Client: What is the target, and what is its site like?

Consultant: It is an NADH-flavin reductase from Micromonosporaceae, possibly one domain of the full protein. The site includes a short strand, an arginine-rich loop and a largely nonpolar helical surface.

Client: Here is the target sequence: MDTHVAVLGATGRVGTLVVRQALDRGWSATALVRDPARLAADLRGRSGLRIVTGSIDDPAAMREVMSPAPAAVIVAVGVRYRRRHPWSGIEGRPDVAPAAVRTALAAAPAGTRFVLLSAFGVGDSWRRLPAPVRAVLATSSLRVAYRELAVAERLVAAATPPGVVVRAVTLTDGPATGRADATGRPLRGNPKVSRADVAGLLLDTAAGRDVRGGRVLVAAG

The starting minibinder has 63 residues: DLYDLFNVDDKDEETFAKKVKKLEVEIIDSLADFVEYDDDDDDMSPEELKEPARGVYDYLKNN

Here is the predicted structure of the unmutated complex.
């Protein structure tokens, strides 16, 4: 157990896999969750997992997450929708990811690595999206999620040391293949990547893997 | 192909709305890890899709 990570968003689909895979690697993890009952049942009580109950914008909870100091913080959070469709509107704050990053940066010891789960199409990748996808994003509440991730990306990039952003394409629930890093490759058609592969890439990045493609990665299968 | 979803004859609003719904499902599944929602929420009805579908159409026409 030579790696310790903090995970924000551990109750989300990718975040759950990040925690599970970290523990399966023999790492230790601290998960910050608002409601521990929402954490996957197989993770509760697992050796190597510490659960901190609190909000991602609570400085005291975040300081608790950072003691003991993690080698890296993995941020996999986002905004809350009223209903399961993008025209339903946003409940609560529209800036969950930037708030989580700011709060974690303020609490993290010097040298802590940051890894952000972002989406393909955020920032300078917008024009690489197919036009119909851009139309749905631009005319729906999903534009809020894309705007907040753009802010979170800038905050992570400005960290010391500069963090890494992983922009995932369409996520699927398939098995891990070990081939998620598609940075620099042309993307054709409707590229997809499994959540298991994205989780693996987030952990490899958190462990300090050589990021030869720079600090913005593209995850695609 | 995602582009094929929006080459539909715009005289058939119901067919166009169904294509927007299919695209919404793909996008929502991709973004589920960035957004939170209750899994027991109802799907959007065809009537609820009329204005979103028009907005998508207008966006594509102007962009």

How should I read the outcomes?

Consultant: The structures and changes in binding are all computed, with nothing measured. Each step makes substitutions in the best binder so far, called the parent, and is compared with it. The starting binder has no reliable placement on the target, so its contacts are unknown.

Client: What does p.Ile28Phe + p.Asp29Ser + p.Ser30Met + p.Glu36Asp do?

Consultant: Predicted binding stays about the same. The binder's second helix becomes more hydrophobic and an acid on its strand shortens, but the placement remains uncertain.

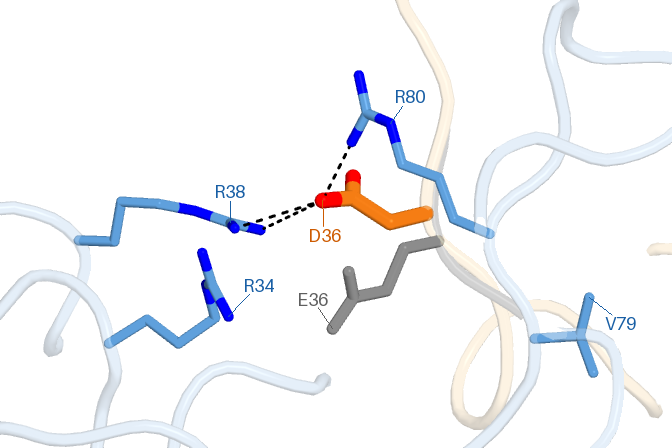
Binder p.Glu36Asp, with the old side chain gray, the new one orange, and target residues including Arg38, Val79 and Arg80 blue. Here and below, any dashes link polar atoms that lie close in one sampled model; some don't hold up in repeat predictions, and the text doesn't count them.

Client: And p.Ala32Ser + p.Tyr37Phe + p.Asp42Phe?

Consultant: This is predicted to bind much like the parent. The binder's loops gain a hydroxyl and trade an acid for a ring, while its strand loses a hydroxyl. No dependable interface emerges.

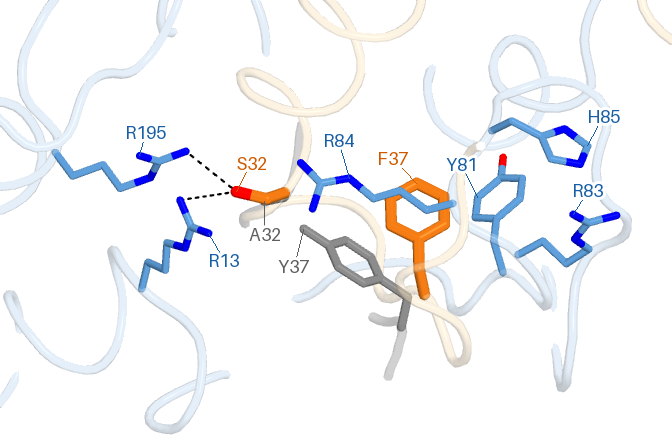
Binder p.Tyr37Phe + p.Ala32Ser with target Arg13, Tyr81, Arg83 and Arg84.

Client: What about p.Val20Leu + p.Asp38Thr + p.Asp42His + p.Val56His?

Consultant: The set is predicted to diminish binding. It removes two loop acids and enlarges side chains in the binder's second and third helices. Losing negative charge may suit an arginine-rich site poorly, though no contacts confirm that.

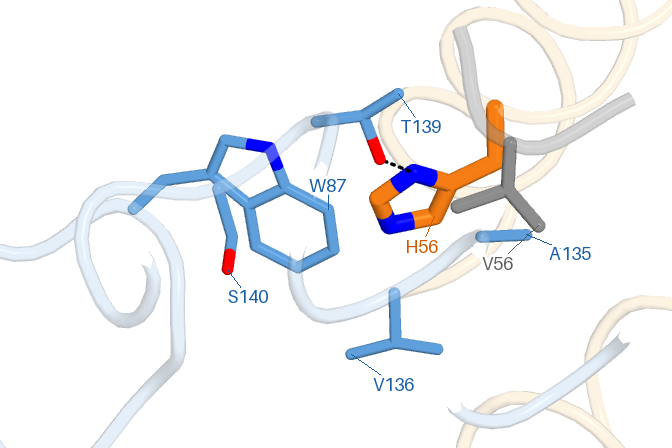
Binder p.Val56His with target Trp87, Ala135 and Val136.

Client: How does p.Phe34Leu + p.Glu36Ala + p.Tyr59Pro + p.Leu60Ile fare?

Consultant: It is predicted to bind more weakly. The binder loses two aromatic rings and a strand acid, and proline may disrupt its third helix. Without a trustworthy placement, the cause stays open.

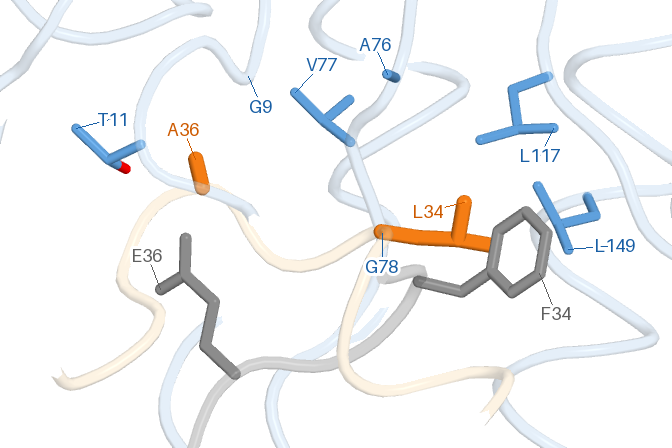
Binder p.Phe34Leu + p.Glu36Ala with target Val77, Gly78 and Leu149.

Client: And p.Glu36Leu + p.Asp42Ile + p.Val56Leu?

Consultant: This too is predicted to diminish binding. Hydrophobic side chains replace acids in the binder's strand and loop, and a third-helix valine grows. There are no reliable contacts to explain the loss.

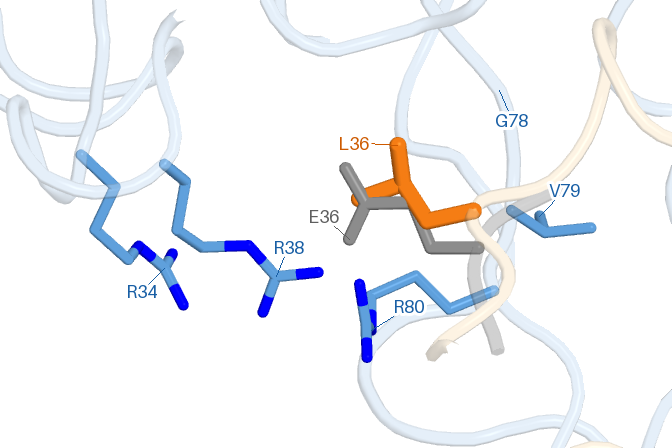
Binder p.Glu36Leu with target Arg38, Val79 and Arg80.

Client: What comes of p.Leu2Trp + p.Phe34Tyr + p.Tyr37Trp?

Consultant: Little change in binding is predicted. Larger aromatics in the binder's first helix, loop and strand leave its position unresolved.

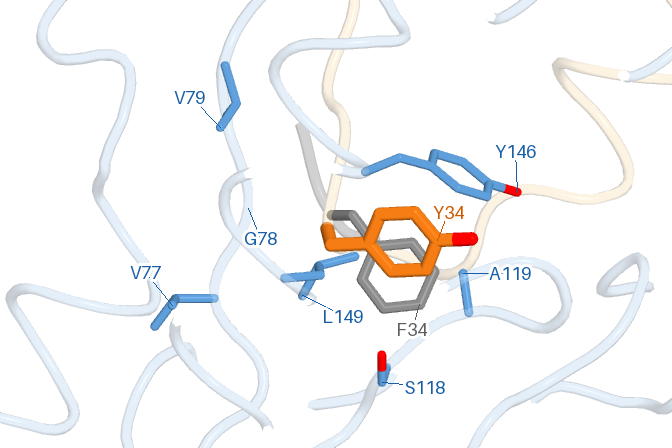
Binder p.Phe34Tyr with target Gly78, Val79, Tyr146 and Leu149.

Client: And p.Ala32Gln + p.Asp33Met + p.Glu36Tyr?

Consultant: Predicted binding is essentially unchanged. The binder's loop and strand take bigger, neutral side chains, still without a clear docking arrangement.

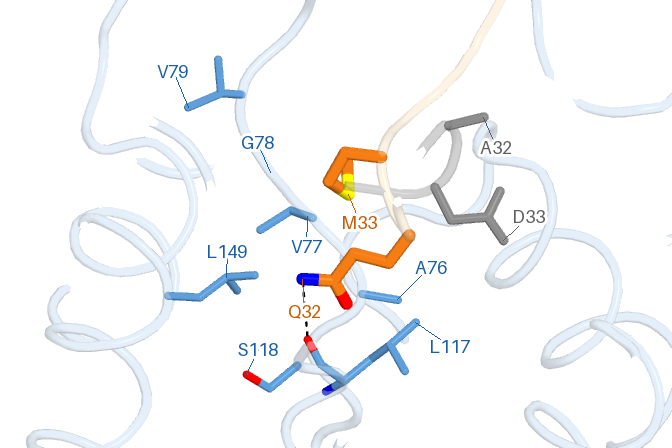
Binder p.Asp33Met + p.Ala32Gln with target Val77, Gly78 and Val79.

Client: How about p.Leu2Pro + p.Phe6His + p.Ile27Val + p.Glu36Phe?

Consultant: It is predicted to bind about as well as the parent. The binder's first two helices lose hydrophobic bulk and its strand gains some, but any target partners remain unknown.

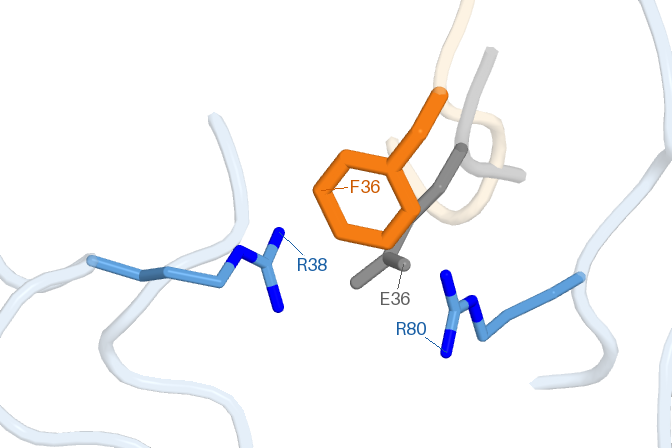
Binder p.Glu36Phe with target Arg38 and Arg80, the old binder superimposed on the new pose.

Client: What does p.Tyr3Ile + p.Leu31Val + p.Ala32Tyr give?

Consultant: Predicted binding is again similar, although contacts now appear. Binder Val31, ending the second helix, rests against target Leu142 and Tyr146. The neighboring Tyr32 meets target Tyr81, Arg84, His85 and Leu142, and hydrogen-bonds to the His85 backbone. Binder Ile3 finds no consistent partner. These contacts bring no advantage, so the starting design remains the parent.

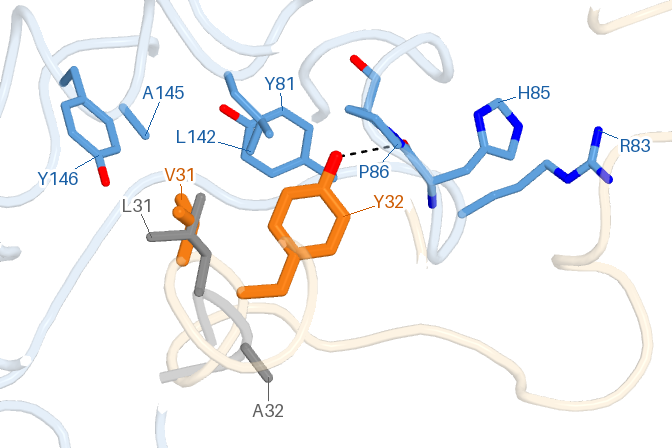
Binder p.Ala32Tyr + p.Leu31Val with target Tyr81, His85, Leu142 and Tyr146.

Client: And p.Leu23Phe + p.Glu24Gly + p.Tyr37Phe?

Consultant: This is predicted to bind far more tightly, and becomes the parent. A defined interface replaces the uncertain one. On the binder's second helix, Phe23 lies against target Pro132, Val133 and Val136, while Gly24 grazes target Pro86, Trp87 and Val136. On its strand, Phe37 nestles against target Tyr81, Arg83 and Arg84.

Removing the glutamate plausibly spares a nonpolar surface a bulky, charged neighbor. No substitution is isolated, however, and p.Tyr37Phe also appears in an earlier step without a gain.

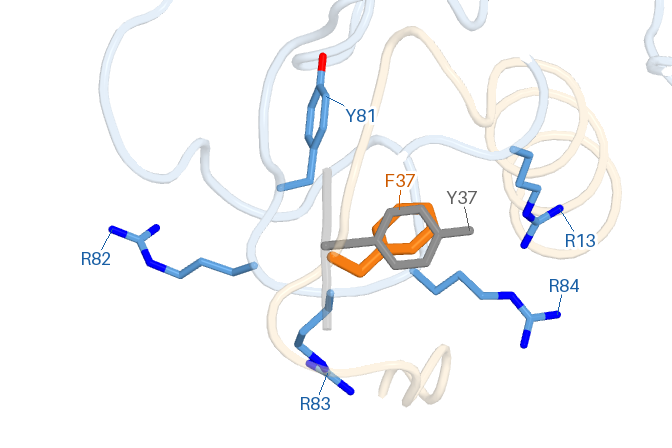
Binder p.Tyr37Phe with target Tyr81, Arg83 and Arg84.

Client: What about p.Ala32Glu + p.Asp41Trp + p.Tyr59Glu?

Consultant: It is predicted to diminish binding sharply. Binder Glu32 forms salt bridges with target Arg13 and Arg84, where alanine only skims Arg13. But binder Trp41 merely leans on target Arg83, giving up the loop aspartate's salt bridge there and its backbone hydrogen bond to Arg84. Neighboring binder acids lose bonds too.

In the binder's third helix, Tyr59 covers target Arg134, Ala135 and Ala138, whereas glutamate reaches only Ala135. The new salt bridges apparently cannot repay these losses.

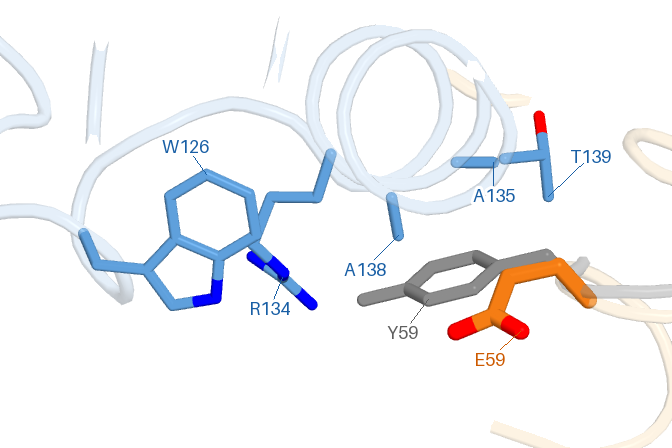
Binder p.Tyr59Glu with target Arg134, Ala135 and Ala138.

Client: How does p.Phe23Leu + p.Ile28Val + p.Asp39Glu + p.Gly55Lys fare?

Consultant: The combination is predicted to boost binding greatly, and is carried forward as the parent. Restored binder Leu23 keeps phenylalanine's partners, so the ring seems dispensable. Binder Val28, in the same helix, retains target His85, Pro86 and Leu142 while exchanging Tyr81 for Arg84.

In the binder's loop, the longer Glu39 loses a backbone hydrogen bond to target Arg84 but keeps the one to Arg82, adding packing and a salt bridge there. Binder Lys55, in the third helix, rests on target Thr139, which glycine hardly reaches. Elsewhere, binder Phe34 gains packing against target Gly78 and Val79, while binder Tyr3 leaves target Pro132. The credit cannot be divided among the substitutions.

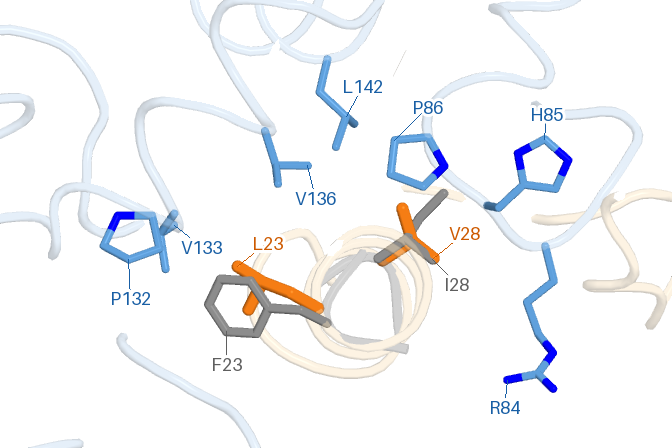
Binder p.Ile28Val + p.Phe23Leu with target His85, Pro86, Pro132, Val136 and Leu142.

Client: And p.Ser30His + p.Leu31Tyr + p.Glu39Asp + p.Lys55Gly?

Consultant: This variant is predicted to bind more weakly. Near the second helix's end, binder His30 keeps serine's backbone bond with target Leu171 and adds a hydrogen bond there. Binder Tyr31 exchanges target Val169 for Val133 and Thr170, hydrogen-bonding to Thr170 and Asn190.

Meanwhile, the reversions remove the salt bridge to target Arg82 and most contact with Thr139, and binder Phe34 loses its packing on target Gly78 and Val79. Those losses may outweigh the added hydrogen bonds.

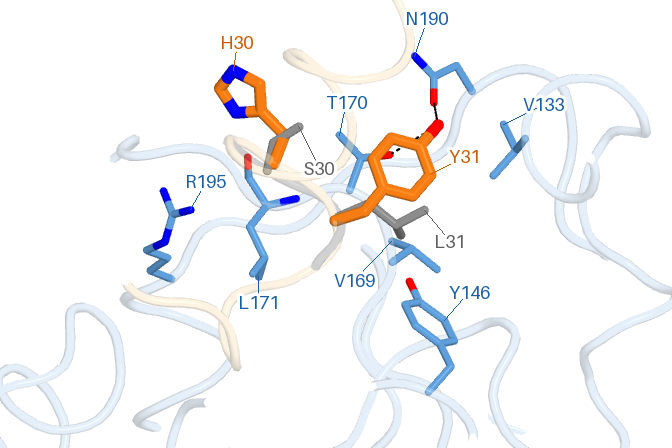
Binder p.Leu31Tyr + p.Ser30His with target Val169, Thr170, Leu171 and Asn190.

Client: What follows from p.Lys21Ile + p.Leu31Ser + p.Tyr59Gln?

Consultant: Together they are predicted to diminish binding greatly. Binder position 21 only brushes target Trp87 with either side chain. Binder Ser31 loses leucine's hold on target Val169, and binder Gln59 keeps target Ala135 and Ala138 but not Arg134 or Thr139. Smaller polar side chains probably cover these surfaces poorly. Elsewhere, a salt bridge to target Lys192 appears while one to Arg195 disappears.

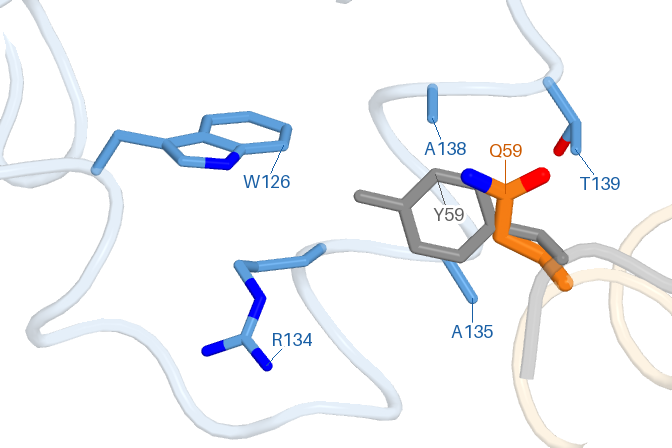
Binder p.Tyr59Gln with target Arg134, Ala135, Ala138 and Thr139.

Client: And p.Val25Leu + p.Val28Phe + p.Ser30Asp + p.Phe37Tyr?

Consultant: The result is predicted to bind more weakly. Binder Leu25 meets target His85 more fully, and binder Phe28 trades target Leu142 for Tyr81. Binder Asp30 touches target Thr170 but loses the backbone bond to Leu171. Binder Tyr37 keeps only target Arg84, losing Tyr81 and Arg83. Its hydroxyl may fit poorly, or the new ring at binder position 28 may compete for target Tyr81.

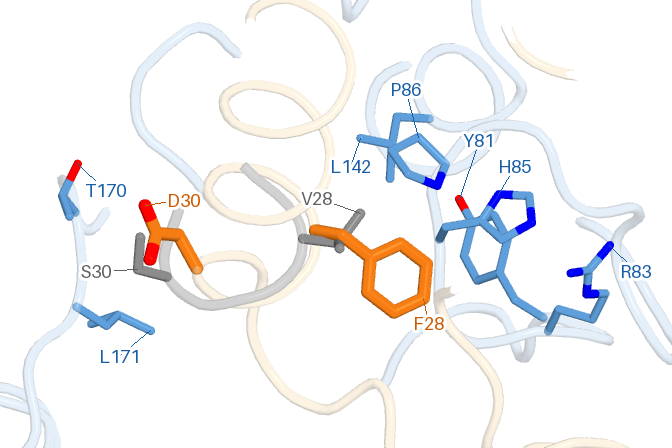
Binder p.Val28Phe + p.Ser30Asp with target Tyr81, Leu142, Thr170 and Leu171.

Client: What about p.Leu23Phe + p.Asp29Gln + p.Asp41Thr + p.Lys55Met?

Consultant: It is predicted to bind far more weakly. Binder Phe23 and Met55 keep their predecessors' partners. Binder Gln29 and Thr41 preserve backbone hydrogen bonds but lose salt bridges to target Arg84 and Arg83, respectively. Lost charge is a likely cause, especially as an earlier parent accommodates Phe23, though binder Phe34 and Tyr59 also lose packing.

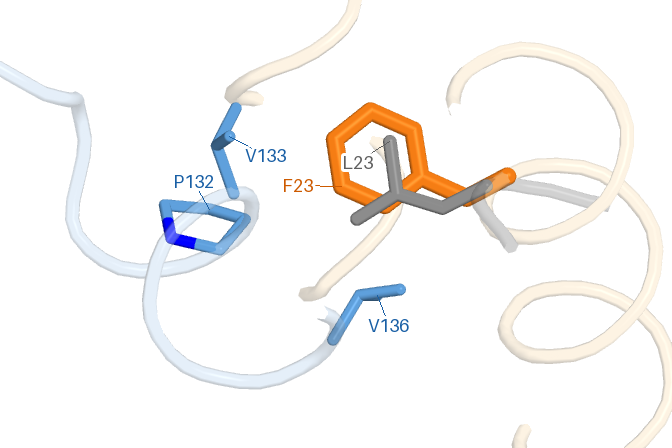
Binder p.Leu23Phe with target Pro132, Val133 and Val136.

Client: And p.Ser30Thr + p.Glu36Lys + p.Phe37Leu?

Consultant: This step is predicted to diminish binding steeply. Binder Thr30 packs against target Thr170 and Leu171 and still bonds to the latter's backbone. The strand, however, lets go: binder Lys36 loses glutamate's backbone pairing with target Val79 and Tyr81, and binder Leu37 holds none of phenylalanine's contacts. Salt bridges from the binder's loop to target Arg83 and Arg84 also go. Positive charge near the arginines, loss of the ring, or both may be responsible.

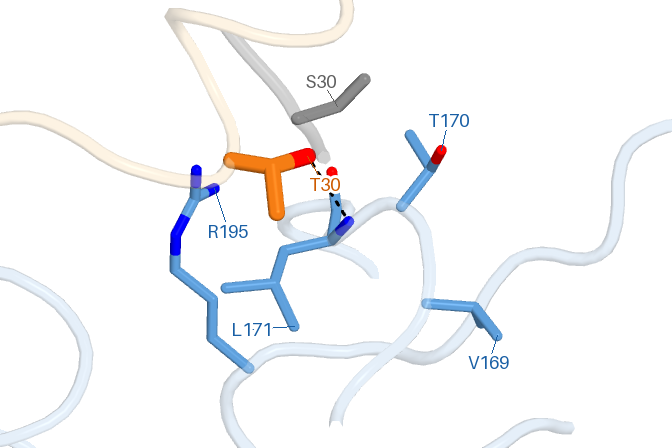
Binder p.Ser30Thr with target Thr170 and Leu171.

Client: Which design is best overall?

Consultant: The one carrying p.Glu24Gly + p.Ile28Val + p.Tyr37Phe + p.Asp39Glu + p.Gly55Lys. It is predicted to bind far more tightly than the start, with a confidently modelled interface. Its sequence is: DLYDLFNVDDKDEETFAKKVKKLGVEIVDSLADFVEFDEDDDDMSPEELKEPARKVYDYLKNN

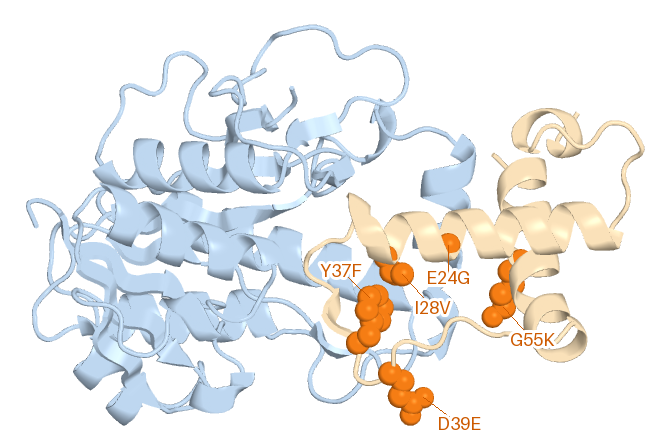
The whole final complex, with the target pale blue, the binder pale orange and side chains that differ from the start as orange spheres.

Client: So what does this target want from a binder?

Consultant: The predictions favor backbone pairing supported by acids. Binder Phe34, Glu36, Asp38, Glu39 and Asp41 hydrogen-bond along the target backbone between Val79 and Arg84. Acids at binder positions 29, 33, 38 to 42 and 48 meet target Arg80, Arg82, Arg83, Arg84 and Arg195.

They also favor aromatic packing: binder Phe34 between the target's Val79 and Tyr146 regions, binder Phe37 against target Tyr81, and binder Tyr59 across the target helix around Ala135. The binder's second helix suits hydrophobic side chains at 23, 27, 28 and 31, with glycine at 24 and serine at 30, while its Lys55 has the length to reach target Thr139.

The predictions disfavor neutralizing binder positions 29 and 41, lysine at 36, tyrosine or leucine at 37, added bulk at 28, and smaller polar residues at 31 and 59. Because the substitutions come in groups, each preference is an inference. Across these steps, new polar contacts do not appear to compensate when established packing and salt bridges are lost together.